# Substitutions in a helical minibinder against a phasin

The starting design was a 93-residue minibinder whose two helices lay along a helical surface of its target, a TIGR01841 family phasin from Pseudomonadota. Every structure and outcome described here came from computation, and none from experiment.

Target sequence: MAPKAKSHSTNGADTVESALYSGAEAVKDGFEKAIKGYDQMVAFGKDTAEAMIKSANAAGKGFETINSEVFSYTRKSIEESVVATKAIMGSKSVDQAIQLQSEYSKSAFETYVDELAKFQDMALAITKSAATPLQARVSAFVEMVRTH

Starting binder sequence: LIELIRAQLSAQEAALEVVREADREQRRLFRRVRRVADDDDGSFEEFFDVAFDAISSAIRSQAALFYILHYLFLLHIFLFIALLKERRDDSHS

Backbone model:
Amino acid sequence: MAPKAKSHSTNGADTVESALYSGAEAVKDGFEKAIKGYDQMVAFGKDTAEAMIKSANAAGKGFETINSEVFSYTRKSIEESVVATKAIMGSKSVDQAIQLQSEYSKSAFETYVDELAKFQDMALAITKSAATPLQARVSAFVEMVRTH
Amino acid sequence: LIELIRAQLSAQEAALEVVREADREQRRLFRRVRRVADDDDGSFEEFFDVAFDAISSAIRSQAALFYILHYLFLLHIFLFIALLKERRDDSHS
């Protein structure tokens, strides 16, 4: 019994086995916590990616609206230009032609200014629509940083 | 003078057709984007690819419209100058 082999064999085997189980459980617990933390980070990333898609979809729909308005303005501008050119061609004098050209230019400038104001309003509305999903993710990120 | 006005009218009609054709193309592209966005089997990757193509095409089209509008503006400046030149010639007594 005093022989090291027997005492170490009996109590040493239980102690070593208990220490190995305790160490294995600690590694398992740490591994499980790392997996859960990874899963939480993946979920946060998925939620953030979805918000980016929603923001991109809102920006895309708004961009489509702006794009359509630019085409509409351009088409209308050319159509009005054609009407004015035909009126100038049918004028009875050079003085009348100059007056018609001047009236067209004034009208075209006023339309341009009005269209700029419309574009400004549309751009603001689109920016707000695209920012809304992202604001929630900024708040979630700030909260995540604050809580670690 | 009349030849100048007719040339300008021809250029304006050609520009109008370019704009109309480009508008039809852009409407087709954005309809395709909406269809992909509504398709539940579509991945985020497919949606982004189709949307990116439509936006890239739209940006190139906007550049073309920008040049067309400036061309239209220059045509009217040139016509105005030609009319003033014609008035000078007609103002003799």

Binder helix 1 ran from target Met89 to Phe63, laying Leu9, Leu16 and Val19 against the surface and forming salt bridges with target Glu79 and Glu64. Helix 2 ran back from target Ile53, past Val70 and Thr74, to Val94 and Ile98. Each step below altered the binder and was compared with the baseline, the best design up to that point.

Step 1. Together, p.Leu79Lys, p.Phe80Glu and p.Leu83Lys were predicted to be highly unfavorable for binding. In helix 2, Leu79 had grazed target Ile88 and Gln101, Phe80 had rested on Gln101, and Leu83 had covered Ala97 and Ile98. The variant could not be placed reliably on the target. Charges were probably costly on this largely nonpolar patch, although no single substitution could be blamed. The starting design remained the baseline.

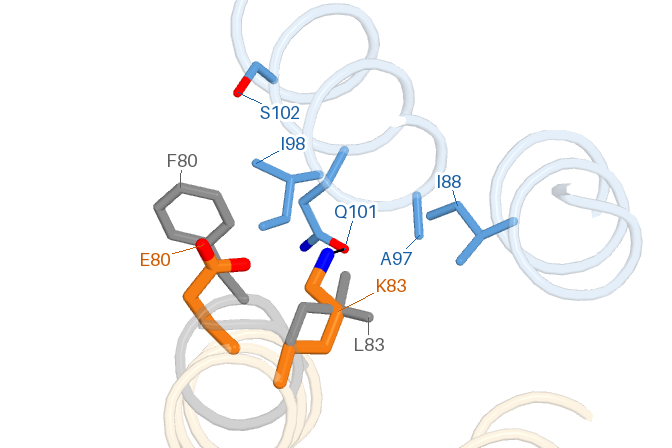
The substitutions p.Leu83Lys and p.Phe80Glu near target Ala97, Ile98 and Gln101, with old side chains gray, new ones orange and target residues blue. The close-ups each come from a single predicted structure, whose polar contacts are dashed; only those that persist from model to model count as bonds in the text.

Step 2. With p.Leu65Asn, predicted binding improved. Asparagine met the same target residues as leucine in the middle of helix 2: Val70, Phe71 and Thr74. Elsewhere, binder Phe30 reached target Asn67, and binder Ile68 reached target Ile78. A more compact side chain may have let the helices settle, but the local contacts did not explain the gain. This became the baseline.

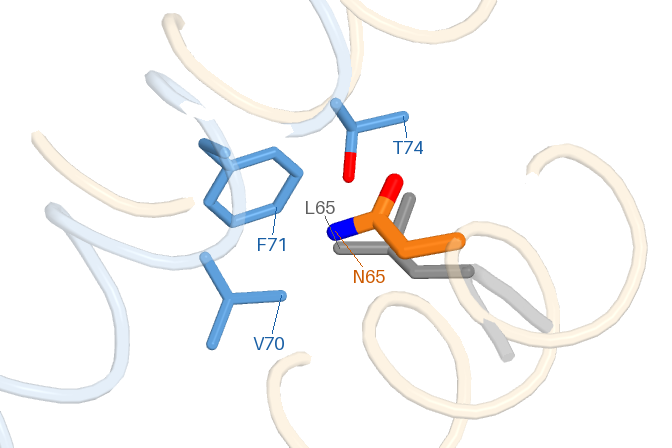
The substitution p.Leu65Asn beside target Val70, Phe71 and Thr74.

Step 3. After p.Phe80Tyr, affinity was expected to stay put. Both rings lay against target Gln101, and the added hydroxyl brought no new contact. The baseline was kept.

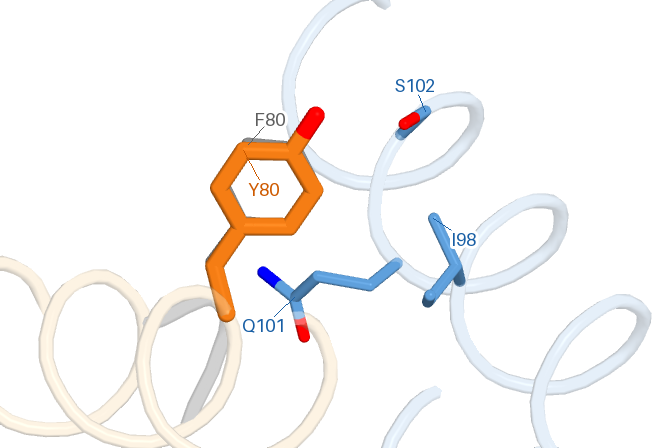
The substitution p.Phe80Tyr near target Ile98, Gln101 and Ser102.

Step 4. For p.His76Val, the predicted direction of binding was downward. Histidine in helix 2 had hydrogen-bonded to target Ser81 and Gln101. Valine kept a backbone hydrogen bond with Gln101 and the packing against target Tyr104, but its nonpolar side chain could not replace the other bonds, which probably explained the decline. Binder Leu72 also lost touch with target Ser77. Histidine was retained.

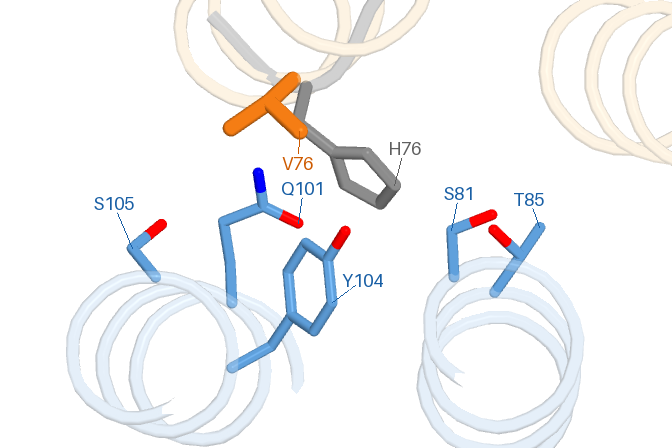
The substitution p.His76Val among target Ser81, Thr85, Gln101 and Tyr104.

Step 5. Combining p.Arg6Tyr, p.Leu84Ile and p.Arg87Leu made little difference to modelled complex formation. Position 6 lost a faint contact with target Met89, while position 84 went from brushing target Ile98 to packing against Val94. Leu87 gave up arginine's salt bridge to target Asp95 and its contact with Ile98, lying instead against Lys92, Ser93 and Val94. New packing may have offset the lost charge pair. None was adopted.

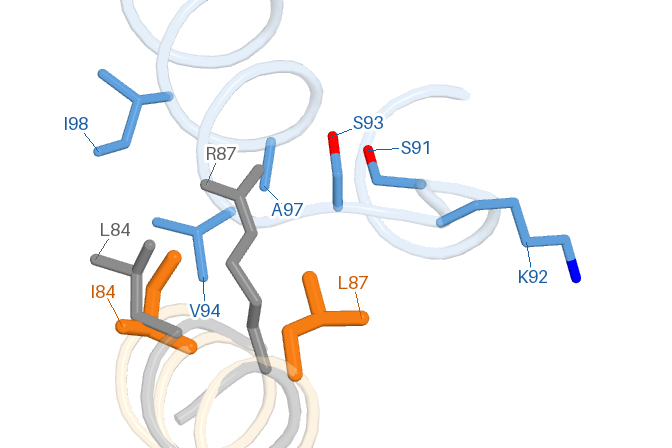
The substitutions p.Arg87Leu and p.Leu84Ile near target Lys92, Ser93, Val94 and Ile98, with the old binder superimposed on the new pose.

Step 6. The set p.Gln12Glu, p.Arg20Leu and p.Gln62Met was favorable for predicted binding. In helix 1, Glu12 preserved the hydrogen bonds to target Ser81 and Thr85, and Leu20 traded a salt bridge with target Glu79 for packing against Phe71. In helix 2, Met62 gave up a hydrogen bond to target Asn67 but spread across Phe63, Ile66, Asn67 and Val70. Binder Phe44 and Phe48 also gained contact with target Ile53. Better nonpolar coverage was a plausible cause, though the contributions were not separated. All three entered the baseline.

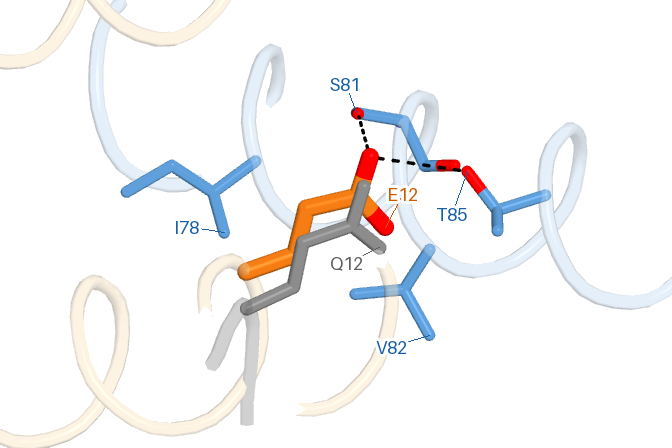
The substitution p.Gln12Glu beside target Ser81, Val82 and Thr85.

Step 7. Under the reversal p.Glu12Gln, computed binding held. Either side chain hydrogen-bonded to target Ser81 and Thr85 and touched Val82. The charge therefore seemed dispensable, suggesting that the preceding gain came from position 20, position 62 or both. Glu12 stayed.

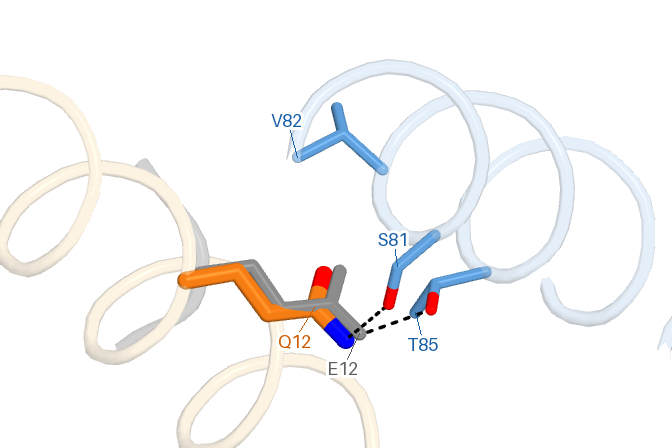
The substitution p.Glu12Gln beside target Ser81, Val82 and Thr85.

Step 8. With p.Ile2Met, p.Arg6Ala and p.Leu84Val, affinity was predicted to remain about level. Met2 came just within reach of target Met89, while Ala6 and Val84 only skimmed target Met89 and Ile98, respectively, as their predecessors had. These rim positions apparently contributed little, and the baseline stood.

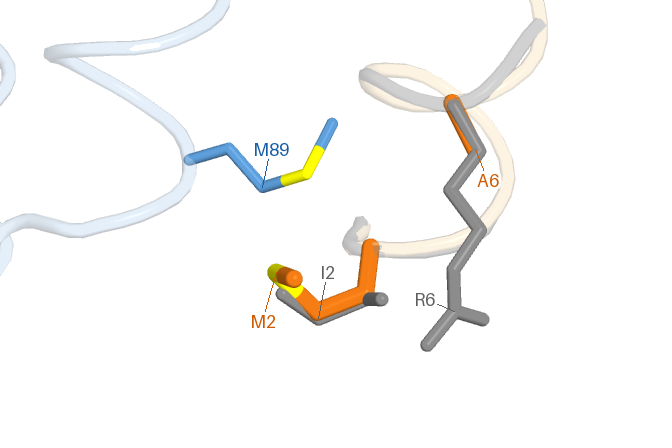
The substitutions p.Arg6Ala and p.Ile2Met near target Met89.

Step 9. Alone, p.Leu84Val moved predicted binding in neither direction. Both side chains made only glancing contact with target Ile98, so shortening the residue presumably sacrificed little. Leucine was kept.

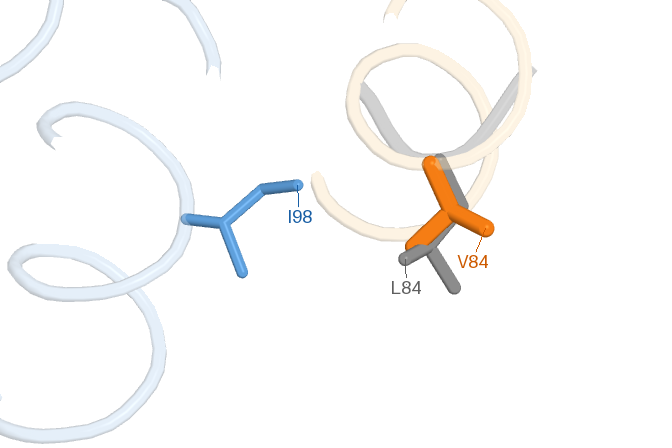
The substitution p.Leu84Val near target Ile98.

Step 10. The substitution p.Asp23Glu had no clear consequence for the modelled association. The longer acid in helix 1 still leaned on target Phe71. Hydrogen bonds appeared from binder Gln26 to target Asn67 and from binder Asn65 to target Thr74, without evident benefit. It was not carried forward.

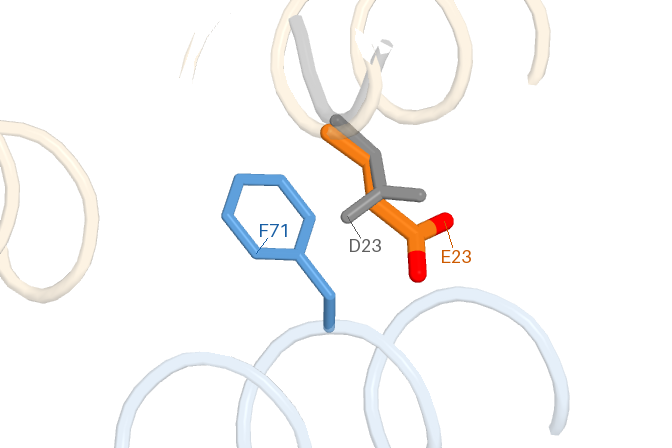
The substitution p.Asp23Glu beside target Phe71.

Step 11. The change p.Leu20Val was neutral for predicted binding. The shorter side chain left target Phe71 and packed against Arg75, as binder Val19 now also did. Leucine's contact with the ring thus appeared replaceable. The baseline was unchanged.

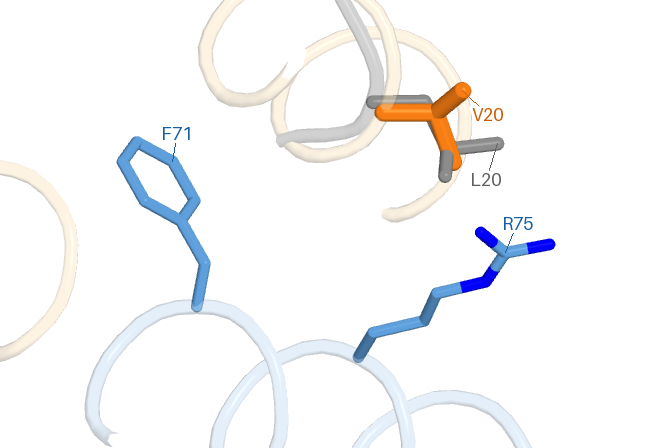
The substitution p.Leu20Val near target Phe71 and Arg75.

Step 12. On introducing p.Glu21Ala, modelled binding held steady. Neither residue at this helix 1 position engaged the target consistently. Binder Phe48 lost contact with target Ile53 and Ala56, at no apparent cost. Glutamate remained.

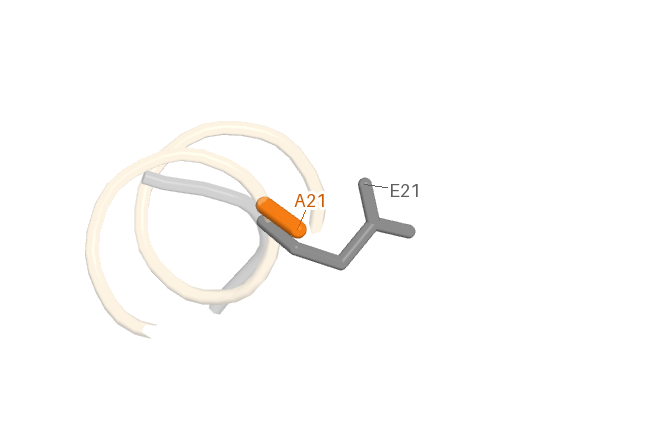
The substitution p.Glu21Ala, with no target residue close enough to draw.

Step 13. Given p.Leu9Ile, p.Phe30Asn and p.Phe80His, affinity was expected to change little. Position 9 shifted from target Val82 to Met89 while keeping Thr85 and Lys86. Asn30 added a hydrogen bond to target Glu64, which phenylalanine had only packed against, and His80 still rested on target Gln101. Binder Glu13 gained a salt bridge to target Lys86, but binder Phe44 and Phe48 left target Ile53. Gains and losses may have cancelled, and the set was not kept.

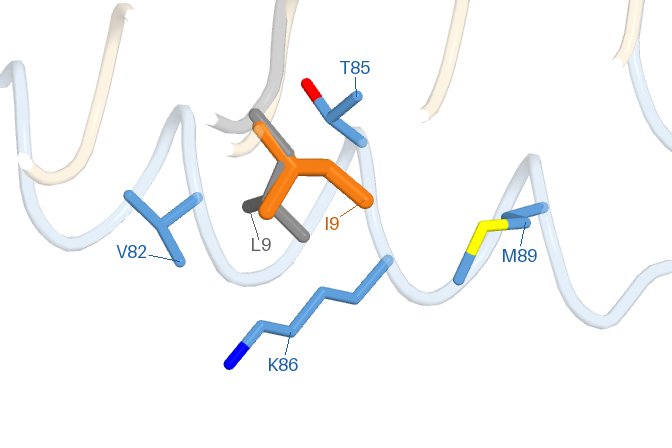
The substitution p.Leu9Ile among target Val82, Thr85, Lys86 and Met89.

Step 14. For p.Ile55Trp, predicted binding showed no real trend. Tryptophan in helix 2 covered target Gly60 and Phe63, just as isoleucine had. Glycine's lack of a side chain may have left room for the ring. New hydrogen bonds formed with target Asn67, while packing on target Ile53 was lost. Isoleucine stayed.

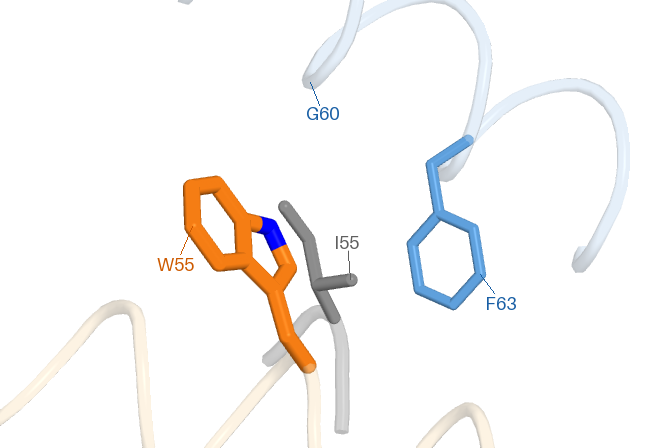
The substitution p.Ile55Trp against target Gly60 and Phe63.

Step 15. Jointly, p.Leu16Val, p.Leu69Met and p.Arg87Tyr produced neither gain nor loss in the predicted complex. Val16 kept target Ile78 but no longer reached Glu79, and Met69 added target Ser77 to Tyr73 and Thr74. Tyr87 replaced the salt bridge with packing along target Val94, Asp95 and Ile98. Again that charge pair seemed optional when other contacts were available. The baseline stood.

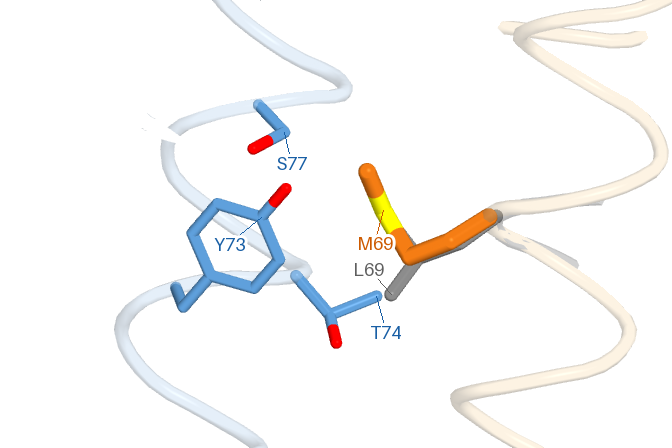
The substitution p.Leu69Met beside target Tyr73, Thr74 and Ser77.

Step 16. The substitution p.Tyr67Glu was predicted to favor binding. Neither side chain at this helix 2 position made a lasting target contact, so the interface offered no explanation. Glutamate might have suited the binder's own helix or surface better than an aromatic ring did. This variant became the baseline.

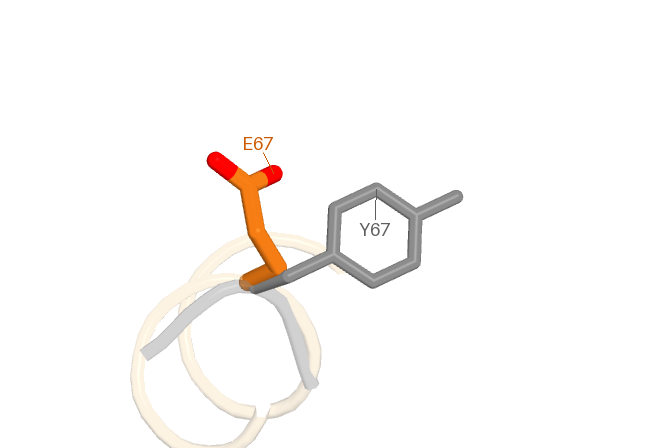
The substitution p.Tyr67Glu, with no target residue near enough to show.

Step 17. With p.Asp23Gly, p.Gln26His and p.Phe66Leu, computed binding worsened. Gly23 scarcely reached target Phe71, although His26 moved onto that ring from glutamine's light contact with target Asn67. Leu66 lost the packing that phenylalanine had made with target Val70 and Phe119. That loss, or glycine's tendency to loosen a helix, could have been responsible. The set was discarded.

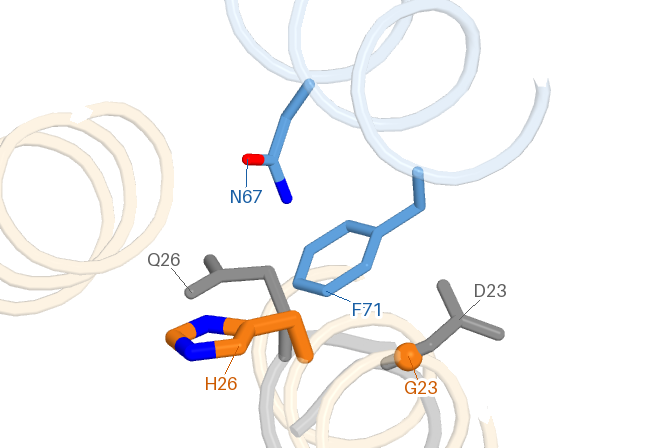
The substitutions p.Gln26His and p.Asp23Gly near target Asn67 and Phe71.

Step 18. Following p.Ser61Ala, predicted affinity stayed about the same. Serine in helix 2 had just brushed target Asn67, whereas alanine packed against Phe71. Binder Ala22 and Gln26 also met that ring as Leu20 left it, a rearrangement without net benefit. Serine was retained.

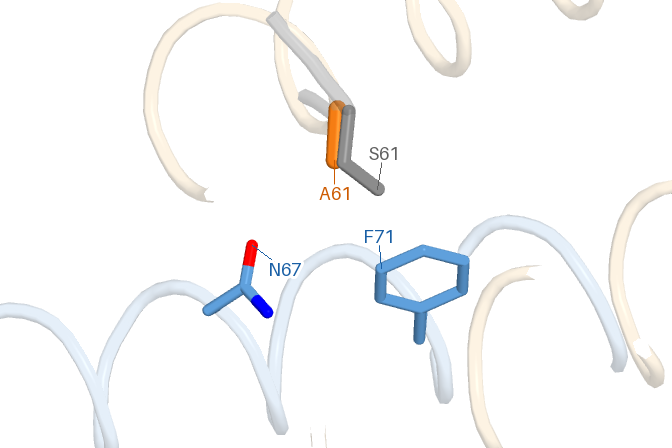
The substitution p.Ser61Ala near target Asn67 and Phe71.

The best design overall came from step 16 and carried p.Gln12Glu, p.Arg20Leu, p.Gln62Met, p.Leu65Asn and p.Tyr67Glu. It was predicted to bind far better than the starting design, and its interface was modelled with confidence.

Final binder sequence: LIELIRAQLSAEEAALEVVLEADREQRRLFRRVRRVADDDDGSFEEFFDVAFDAISSAIRSMAANFEILHYLFLLHIFLFIALLKERRDDSHS

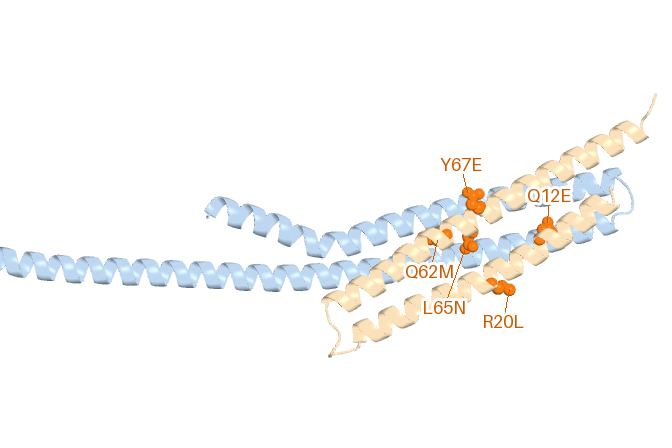
The whole final complex, with the target pale blue, the binder pale orange and side chains that differ from the start as orange spheres.

The predictions favored largely nonpolar coverage along the target's helices. Binder Ile55, Ile59 and Met62 covered target Phe63, binder Phe66 reached target Val70 and Phe119, and binder Val19 and Leu20 met target Phe71. Binder Leu79 and Leu83 supplied hydrophobic partners for target Ile88, Ala97 and Ile98, with a ring at binder position 80 against target Gln101.

Polar side chains were favored at particular binder positions: histidine at 76 for target Ser81 and Gln101, glutamate or glutamine at 12 for target Ser81 and Thr85, asparagine over leucine at 65, and glutamate over tyrosine at 67, outside the interface. Rim positions 2, 6 and 84 were permissive. The models argued against valine at 76, against charging positions 79, 80 and 83 together, and against combining glycine at 23 and histidine at 26 with the loss of the ring at 66.